The binder covered a patch of helix and loop on a DNA/RNA non-specific endonuclease/pyrophosphatase/phosphodiesterase domain-containing protein from Nymphalidae. This surface mixed hydrophobic side chains with small polar residues and charges of both signs.

Target sequence: MCAIVINDFGAVRRRALHSKATLQVYTGGVGVLALPDASSLDKELYLSVDENNNGIVPVPLYMFKVVYEPSTKSAAVFITINSSHFNSTMTDRLTFCDDICDSKQYSWLRWRSNDGTHSFCCSYEDFVKKYDVIPKLNVERLFY

Starting antibody Fv: VH: QVQLQESGPGLVAPSQSLSITCTVSGFSLTSYGVNWVRQPPGKGLEWLGMINRDGDTYYNSALKSRLSISKDNSKSQVFLKMNSLHTDDTARYYCAREKLGNLDYWGQGTTLTVSS VL: DIVLTQSPASLSASVGETVTITCRASGNINGELAWYQQKQGKSPQLLVYYAKNLEDGVPSRFSGSGSGTQYSLKINSLQPEDFGSYYCQHGGLLTVTFGGGTKLEIK

Co-folded model of the target and the binder:
């Protein structure tokens, strides 16, 4: 389990209750977290390994939450990089979509909190271009 | 419109220093990093280094001792300096904008010839 | 450091043919691979990002594929304007690496 969780889970839940809309939420982890070892080489981290020391269960690089509102066919994807060890160059390169959370439509979301983690937001279309890990959704517009 | 344009000296003698300026428009240097890439005649692309939006720099380890990248955000300019030139540094030098880890816009490049 | 090995180094093909260029990484790059086209005398242009996604304006006859350490760029139904050089590129967290390039000549 990553030690760092998306800080704005409560904000998404509050948004849903206020609108009285039904939301579908898909959560998970993708990628494999790699950190420098004592020899300065990046080493992928696993929660478990086999008898030959091959990784079985990865520590995910990203934790994600897809929020889908069926009634409006709208979605957004909220992503946290699962480590506070990355500098701004690294987080810029780990950000794989145009970050939609900077728009004023997302002013209710405090995704840039300075707790040592980096979070960004993708459109559904941009997220599935990188990771195709959830069932196909019929998305026509951004959730906000 | 995103544009990048390199300007440099064209011809320099060995052992001297190179200074190339990349002038950008259509985006802010406080929002995007810029990479430097060179291409010797008839050869492939070689990454030289980058400067991120915060001003931090990273370099090709083989060339790091001779390279310096800096910028002036208010003038929309990025600077590449390279010391101790030799003829193998003859190449076309490009600057390119970095977006999402990719080099999405490139300048047209400027040619440097190192010759006595 | 990741090393990218492109093959072939050069090839010739006729208009209308289908060609495939490969890029092999020295370690797993998890789809973090881009392809660039460079026409003679011009700057490189981004074609493909994240191994398989076409940049806007790139014709659908181009396609990227691969995972892990093995990646490919396929050009269906070659056109005269497709000649030039092709480069794969991987962005590490602090570095950038290019493949050696593939020169495509149209017969």
């Amino acid at each position: 389990m990553c030690a760092i969780v998306i800080n704005d889970f409560g904000a998404v839940r509050r948004r849903a209750l206020h609108s009285k809309a039904t939301l579908q939420v898909y959560t998970g982890g993708v990628g494999v977290l790699a950190l420098p070892d004592a020899s300065s080489l990046d080493k992928e981290l696993y929660l478990s390994v086999d008898e030959n020391n091959n990784g079985i269960v990865p520590v995910p690089l990203y934790m994600f939450k897809v929020v889908y509102e069926p009634s409006t066919k709208s979605a957004a994807v909220f992503i946290t990089i699962n480590s506070s060890h990355f500098n701004s160059t690294m987080t810029d390169r780990l950000t794989f979509c145009d970050d939609i959370c900077d728009s004023k439509q997302y002013s209710w979301l405090r995704w840039r909190s300075n707790d040592g983690t980096h979070s960004f937001c993708c459109s559904y279309e941009d997220f599935v271009k990188k990771y195709d890990v959830i069932p196909k959704l019929n998305v026509e517009r951004l959730f906000y | 419109q995103v544009q990048l344009q390199e300007s440099g000296p064209g011809l320099v003698a060995p052992s001297q220093s190179l200074s190339i300026t990349c002038t950008v428009s259509g985006f802010s240097l406080t929002s995007y990093g810029v990479n430097w890439v060179r291409q010797p005649p008839g050869k492939g692309l070689e990454w030289l280094g980058m400067i991120n939006r915060d001003g931090d720099t990273y370099y090709n380890s083989a060339l790091k001792s001779r390279l310096s990248i800096s910028k002036d955000n208010s003038k929309s300019q990025v600077f590449l300096k390279m010391n101790s030139l030799h003829t193998d540094d003859t190449a076309r030098y490009y600057c390119a904008r970095e977006k999402l880890g990719n080099l999405d816009y490139w300048g047209q490049g400027t040619t440097l010839t190192v010759s006595s | 450091d990741i090393v990218l090995t492109q093959s072939p180094a050069s090839l010739s093909a006729s208009v209308g043919e289908t060609v495939t260029i490969t890029c092999r990484a020295s370690g797993n790059i998890n789809g973090e691979l881009a392809w660039y086209q460079q026409k003679q005398g011009k700057s490189p242009q981004l074609l493909v990002y994240y191994a398989k996604n076409l940049e806007d304006g790139v014709p659908s006859r181009f396609s990227g594929s691969g995972s892990g350490t093995q990646y490919s760029l396929k050009i269906n139904s070659l056109q005269p304007e497709d000649f030039g050089s092709y480069y794969c590129q991987h962005g590490g967290l602090l570095t950038v690496t290019f493949g050696g390039g593939t020169k495509l000549e149209i017969k």

Numbering is sequential along each chain. Binder residues carry the prefix VH or VL, and unprefixed residues belong to the target. Initially, VH lay along the stretch from Asn87 to Asp98, while VL shared parts of that stretch and also reached Phe86, Lys129 and Lys130. All structures and effects on binding were computed rather than measured, and may be mistaken. Each mutant was built on and compared with the best design so far, the incumbent.

## Mutant 1

VH Lys99Arg/VL Gly91Ile altered a CDR-H3 lysine salt-bridged to Asp98 and a CDR-L3 glycine with no lasting target contact. Predicted affinity rose, and both mutations were carried forward. VH Arg99 kept the bridge, and VL Ile91 packed against Arg93, whose backbone gained a hydrogen bond with VL Leu93. Filling space beside Arg93 may have helped, although neither mutation was tested alone.

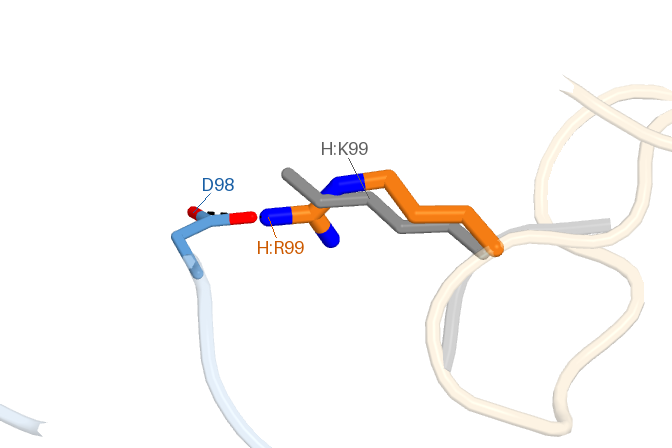
VH Lys99Arg beside Asp98, with the old side chain in gray, the new one in orange and the target in blue. Throughout, dashed lines are the polar contacts of just the one model drawn; the discussion ignores those that don't recur across predictions.

## Mutant 2

VH Asn52Asp/Arg99Met changed a CDR-H2 asparagine hydrogen-bonded to Ser88 and Thr89, and the arginine paired with Asp98. The combination was computed to be strongly unfavorable. VH Asp52 retained its hydrogen bonds, but uncharged VH Met99 only grazed Asp98, making the lost salt bridge the likelier cause.

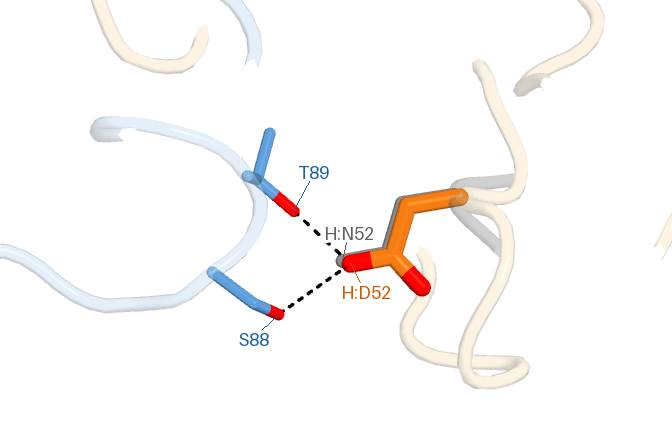
VH Asn52Asp with target Ser88 and Thr89.

## Mutant 3

VL Asn30Tyr enlarged a CDR-L1 residue that scarcely reached Glu44. Predicted affinity was essentially unchanged, and the incumbent stayed. The tyrosine packed against Glu44 and hydrogen-bonded to it, a gain perhaps offset by the cost of stripping water from the carboxylate.

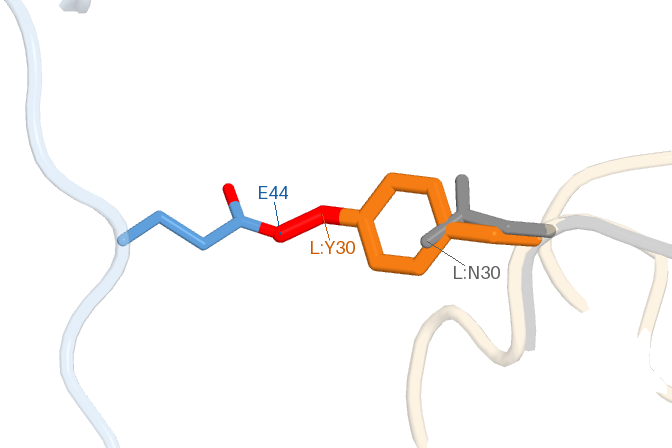
VL Asn30Tyr beside target Glu44.

## Mutant 4

VL Tyr49Phe/Leu93Ile altered a framework tyrosine hydrogen-bonded to Lys129 and a CDR-L3 leucine nestled against Phe86, Met90 and Leu94. The modelled interface deteriorated. VL Phe49, lacking the hydroxyl, merely rested against Lys129. VL Ile93 kept the hydrophobic contacts, but the backbone hydrogen bond to Arg93 shifted to VL Leu94. Either the missing hydroxyl or a loop adjustment around the β-branched isoleucine could have been responsible.

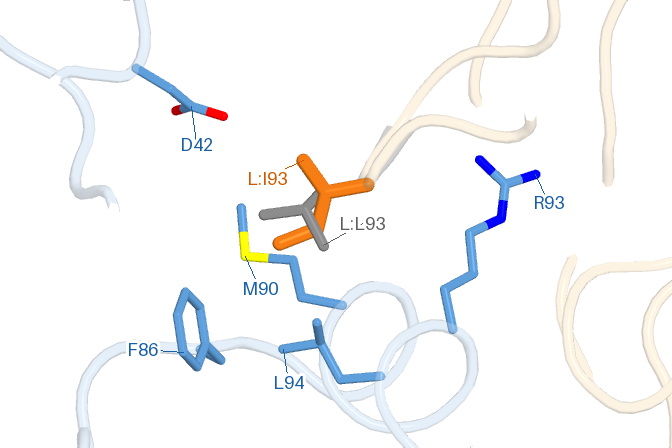
VL Leu93Ile with target Phe86, Met90, Arg93 and Leu94.

## Mutant 5

VH Asn52Asp/VH Gly101Arg/VL Asn30Tyr revisited the asparagine bonded to Ser88 and Thr89 and the one near Glu44, and replaced a CDR-H3 glycine lacking stable contacts. The set was predicted to improve binding and became the incumbent. VH Arg101 packed against Arg93, and VL Tyr30 engaged Glu44. VH Asp52 still bonded to Thr89 but sat near the like charge of Asp92. Given the earlier mutants, the added packing on Arg93 was a plausible contributor, though it was not isolated.

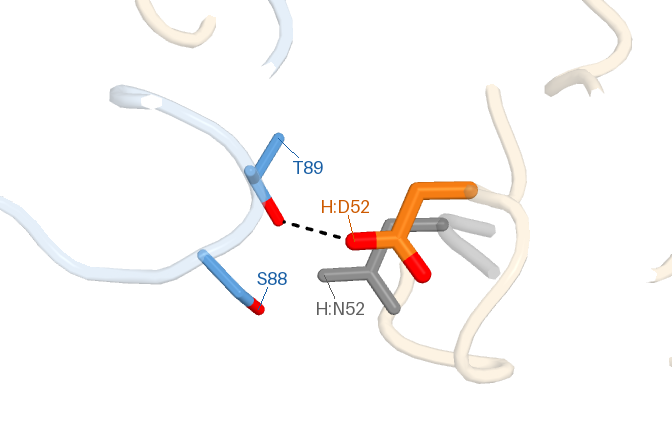
VH Asn52Asp beside target Ser88 and Thr89.

## Mutant 6

VL Tyr30Phe removed the hydroxyl from a ring that packed against and hydrogen-bonded to Glu44. The change was computed to be about neutral, and tyrosine was retained. Phenylalanine lay against Val32 and Glu44, suggesting that the hydrogen bond was dispensable or that nonpolar contact could replace it.

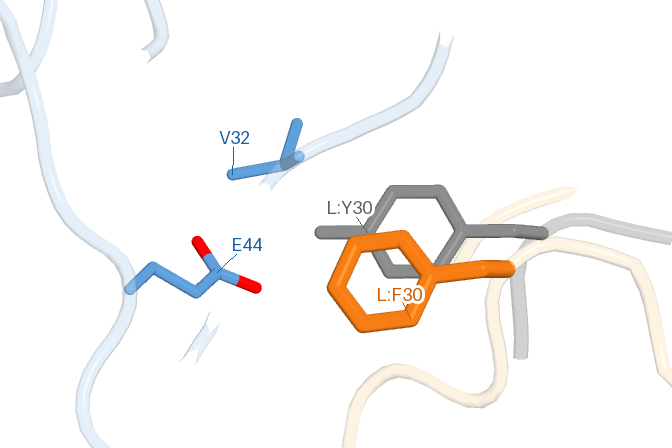
VL Tyr30Phe with target Val32 and Glu44.

## Mutant 7

VL Glu32Trp put a large aromatic residue in place of a CDR-L1 glutamate salt-bridged to Lys130. It was predicted to stabilize the complex and was carried forward. The indole packed against Phe96 and Lys130, while hydrogen bonds appeared between the VL Tyr30 backbone and Lys130 and between VH Arg101 and the Arg93 backbone. Covering the phenyl ring and the lysine's aliphatic stem was probably worth more than the ion pair.

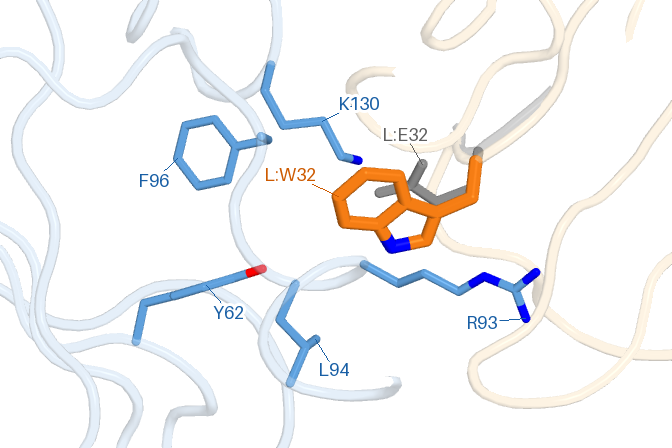
VL Glu32Trp with target Tyr62, Arg93, Leu94, Phe96 and Lys130.

## Mutant 8

VL Tyr50His/Leu93Ser changed a CDR-L2 tyrosine that lay against Phe96 and Lys130 and bonded to the Phe96 backbone, along with the leucine contacting Phe86, Met90 and Leu94. Predicted affinity fell. VL His50 kept only the packing against Phe96, and VL Ser93 no longer reached Phe86 or Leu94. These smaller, more polar residues probably covered less hydrophobic surface, but their effects were not separated.

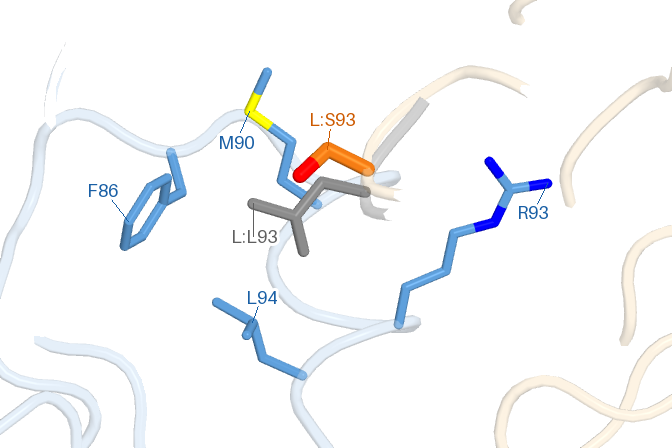
VL Leu93Ser with target Phe86, Met90, Arg93 and Leu94.

## Mutant 9

VL Trp32Leu/Lys52Ile replaced the tryptophan covering Phe96 and Lys130 and a CDR-L2 lysine that brushed Val128 and Lys129. The modelled interface deteriorated sharply. VL Leu32 lost Phe96 and hardly met Lys130, while VL Ile52 made no persistent contact. Loss of the indole's packing was the likelier explanation, though removing the lysine may have contributed.

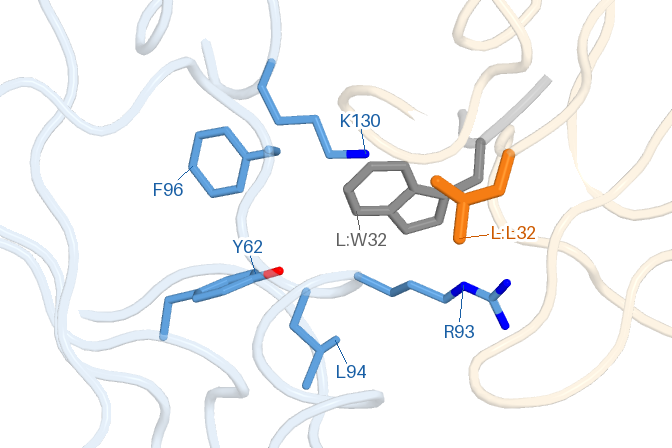
VL Trp32Leu with target Tyr62, Arg93, Leu94, Phe96 and Lys130.

## Mutant 10

VL Tyr30Gly removed the side chain engaging Glu44, at a position whose backbone bonded to Lys130. This was predicted to impair binding severely. Glycine made only marginal contact with Lys130, and VL Tyr50 lost its bond to the Phe96 backbone. Since asparagine and phenylalanine had each matched tyrosine in earlier backgrounds, a loosened CDR-L1 seemed a better explanation than the lost Glu44 contact alone.

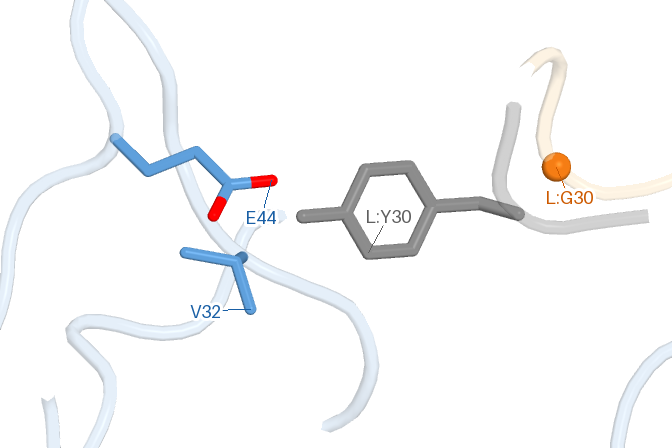
VL Tyr30Gly with target Val32 and Glu44.

## Mutant 11

VH Val34Ile/VH Leu100Gly/VL Trp32Tyr altered a CDR-H1 valine without stable target contacts, a CDR-H3 leucine against Cys97 and the tryptophan over Phe96 and Lys130. Together they were computed to be unfavorable. VH Ile34 stayed out of contact, VH Gly100 only skimmed Asp92 and Thr95, and VL Tyr32 scarcely reached Lys130. The lost packing apparently outweighed a new salt bridge between VH Arg101 and Asp42.

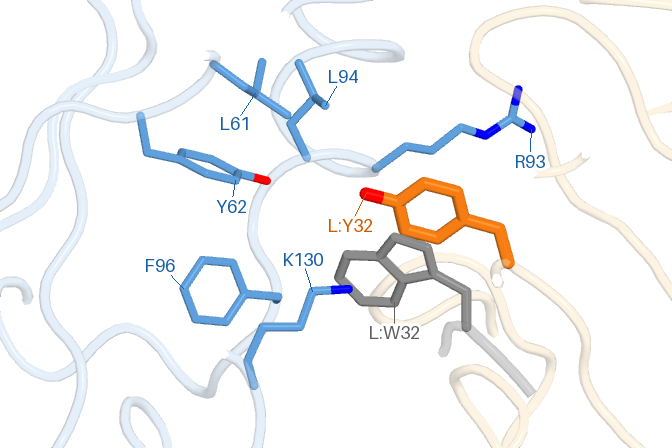
VL Trp32Tyr among target residues including Tyr62, Phe96 and Lys130.

## Mutant 12

VH Asp54Asn/VL Ile91Met changed a CDR-H2 aspartate hydrogen-bonded to Ser88 and the isoleucine against Arg93. Predicted affinity held roughly level, and neither mutation was adopted. Both new residues preserved these contacts, suggesting that the Ser88 bond needed no charge and that another nonpolar side chain could serve beside Arg93.

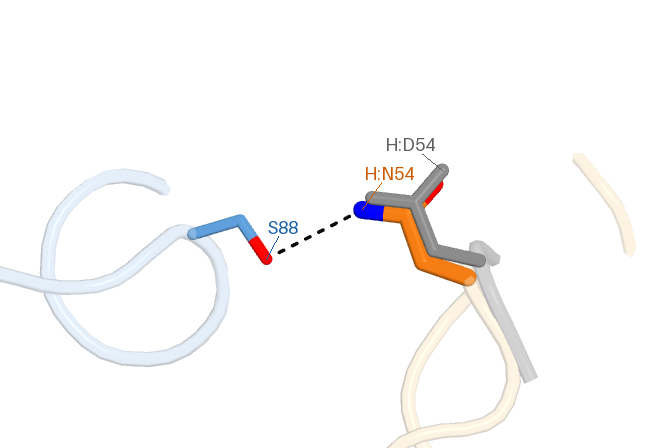
VH Asp54Asn beside target Ser88.

## Mutant 13

VL Trp32Phe reduced the size of the aromatic group lying against Phe96 and Lys130. The mutation was predicted to destabilize the complex. Phenylalanine still packed against Lys130 but no longer against Phe96. Aromatic character alone therefore seemed insufficient, with the broader indole needed to span both residues.

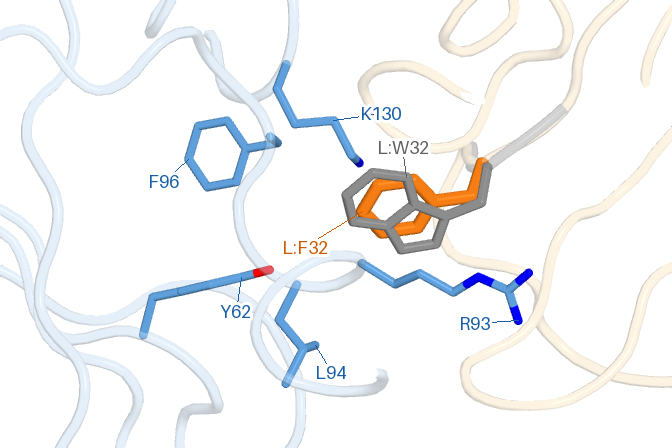
VL Trp32Phe with target Tyr62, Arg93, Leu94, Phe96 and Lys130.

## Mutant 14

VH Arg101Val/VL Asn53Thr/VL Leu93Ile replaced the arginine engaging Arg93, a CDR-L2 asparagine bonded to the Lys129 backbone and the leucine against Phe86, Met90 and Leu94. Predicted affinity fell steeply. The Fv could not be placed reliably on the target, so contacts offered no explanation and no single mutation could be blamed.

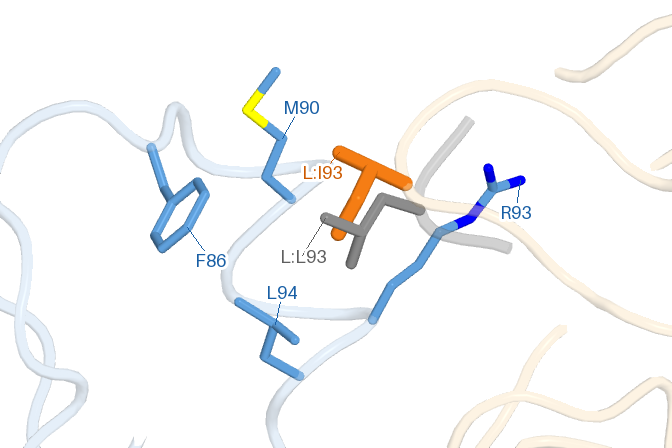
VL Leu93Ile with target Phe86, Met90, Arg93 and Leu94.

## Mutant 15

VL Asn53Ile/Ile91Thr/Gly92Val changed the asparagine bonded to the Lys129 backbone, the isoleucine against Arg93 and a CDR-L3 glycine whose backbone bonded to Arg93. The set was computed to be highly unfavorable. VL Ile53 touched Lys129 without the hydrogen bond, whereas VL Thr91 and VL Val92 preserved the Arg93 contacts. The lost bond or strain from replacing glycine may have mattered, but the contacts only partly explained so large a drop.

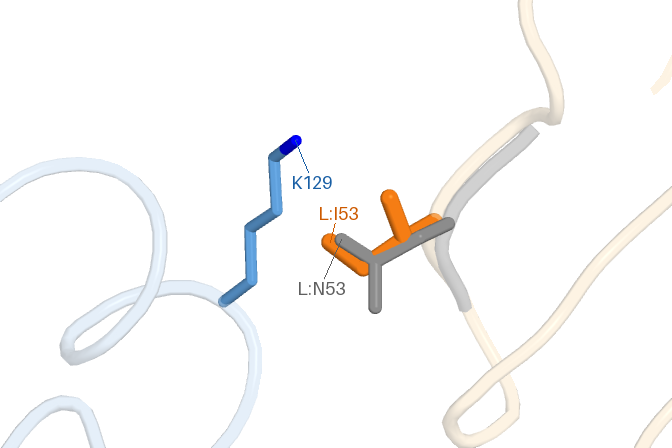
VL Asn53Ile beside target Lys129.

## Mutant 16

VH Asp52Leu/VL Gly31Arg/VL Gly92Ser replaced the aspartate bonded to Thr89, a CDR-L1 glycine grazing Lys130 and the glycine bonded to Arg93. The combination was predicted to impair binding greatly. No dependable binding geometry emerged, leaving a lost Thr89 bond, repulsion near Lys130 and loop strain as conjectures only.

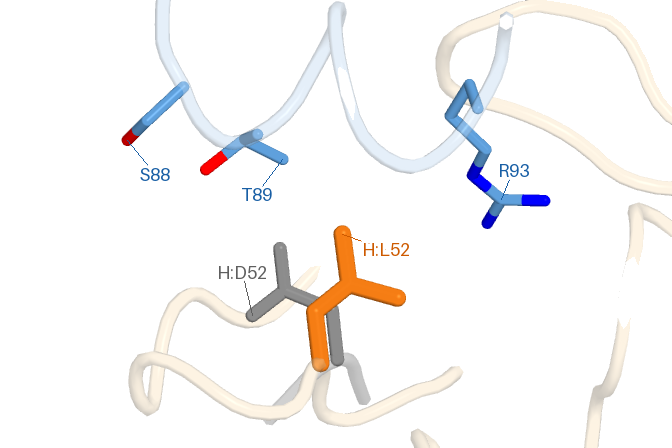
VH Asp52Leu with target Ser88, Thr89 and Arg93.

## Mutant 17

VL Ile91Asp introduced a carboxylate where isoleucine had packed against Arg93. The modelled interface deteriorated markedly. Aspartate hardly contacted Arg93 and formed no salt bridge, and CDR-H2 hydrogen bonds to Asn87 and Ser88 disappeared. This position apparently suited nonpolar bulk better than an opposite charge, perhaps because VH Glu98 already paired with Arg93.

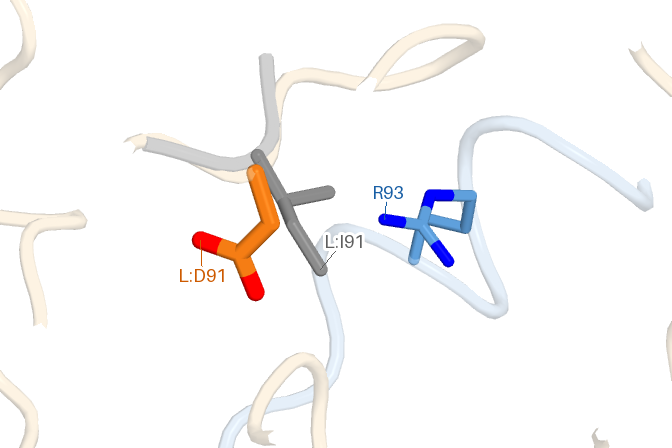
VL Ile91Asp beside target Arg93.

## Final design and target preferences

Mutant 7 was the best design overall, with predicted affinity far above that of the starting Fv. It carried VH Asn52Asp/Lys99Arg/Gly101Arg and VL Asn30Tyr/Glu32Trp/Gly91Ile.

Final sequence: VH: QVQLQESGPGLVAPSQSLSITCTVSGFSLTSYGVNWVRQPPGKGLEWLGMIDRDGDTYYNSALKSRLSISKDNSKSQVFLKMNSLHTDDTARYYCARERLRNLDYWGQGTTLTVSS VL: DIVLTQSPASLSASVGETVTITCRASGNIYGWLAWYQQKQGKSPQLLVYYAKNLEDGVPSRFSGSGSGTQYSLKINSLQPEDFGSYYCQHIGLLTVTFGGGTKLEIK

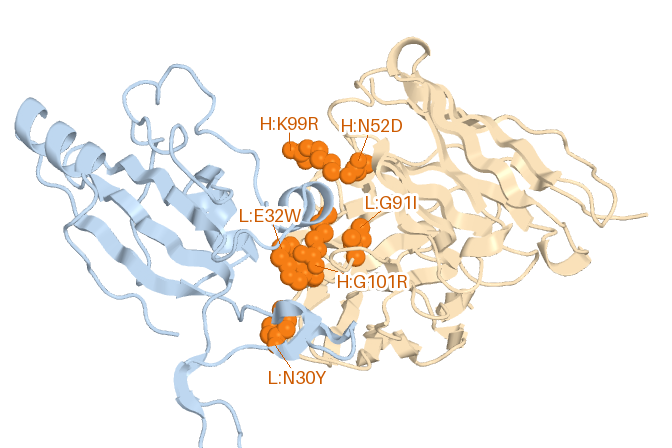
The whole final complex, with the target in pale blue, the binder in pale orange and side chains differing from the start as orange spheres.

The predictions most clearly favored tryptophan at VL 32, spanning Phe96 and Lys130, and a nonpolar residue such as isoleucine or methionine at VL 91, against Arg93. In the favored design, Arg93 was further held by VH Glu98, VH Arg101 and the CDR-L3 backbone. Less direct evidence, from combined mutations, supported a positive charge at VH 99 for Asp98, leucine at VL 93 for Phe86, Met90 and Leu94, and hydrogen-bonding side chains at VL 49, 50 and 53 for Lys129 and Phe96. Polar CDR-H2 residues served Asn87, Ser88 and Thr89, while VL 30 accepted asparagine or an aromatic ring.

The predictions disfavored smaller side chains at VL 32, glycine at VL 30 and aspartate at VL 91, as well as the combinations that replaced VL Asn53 or VL Gly92. At VL 32 and VL 91, they favored packing against the target's basic side chains over offering them an opposite charge.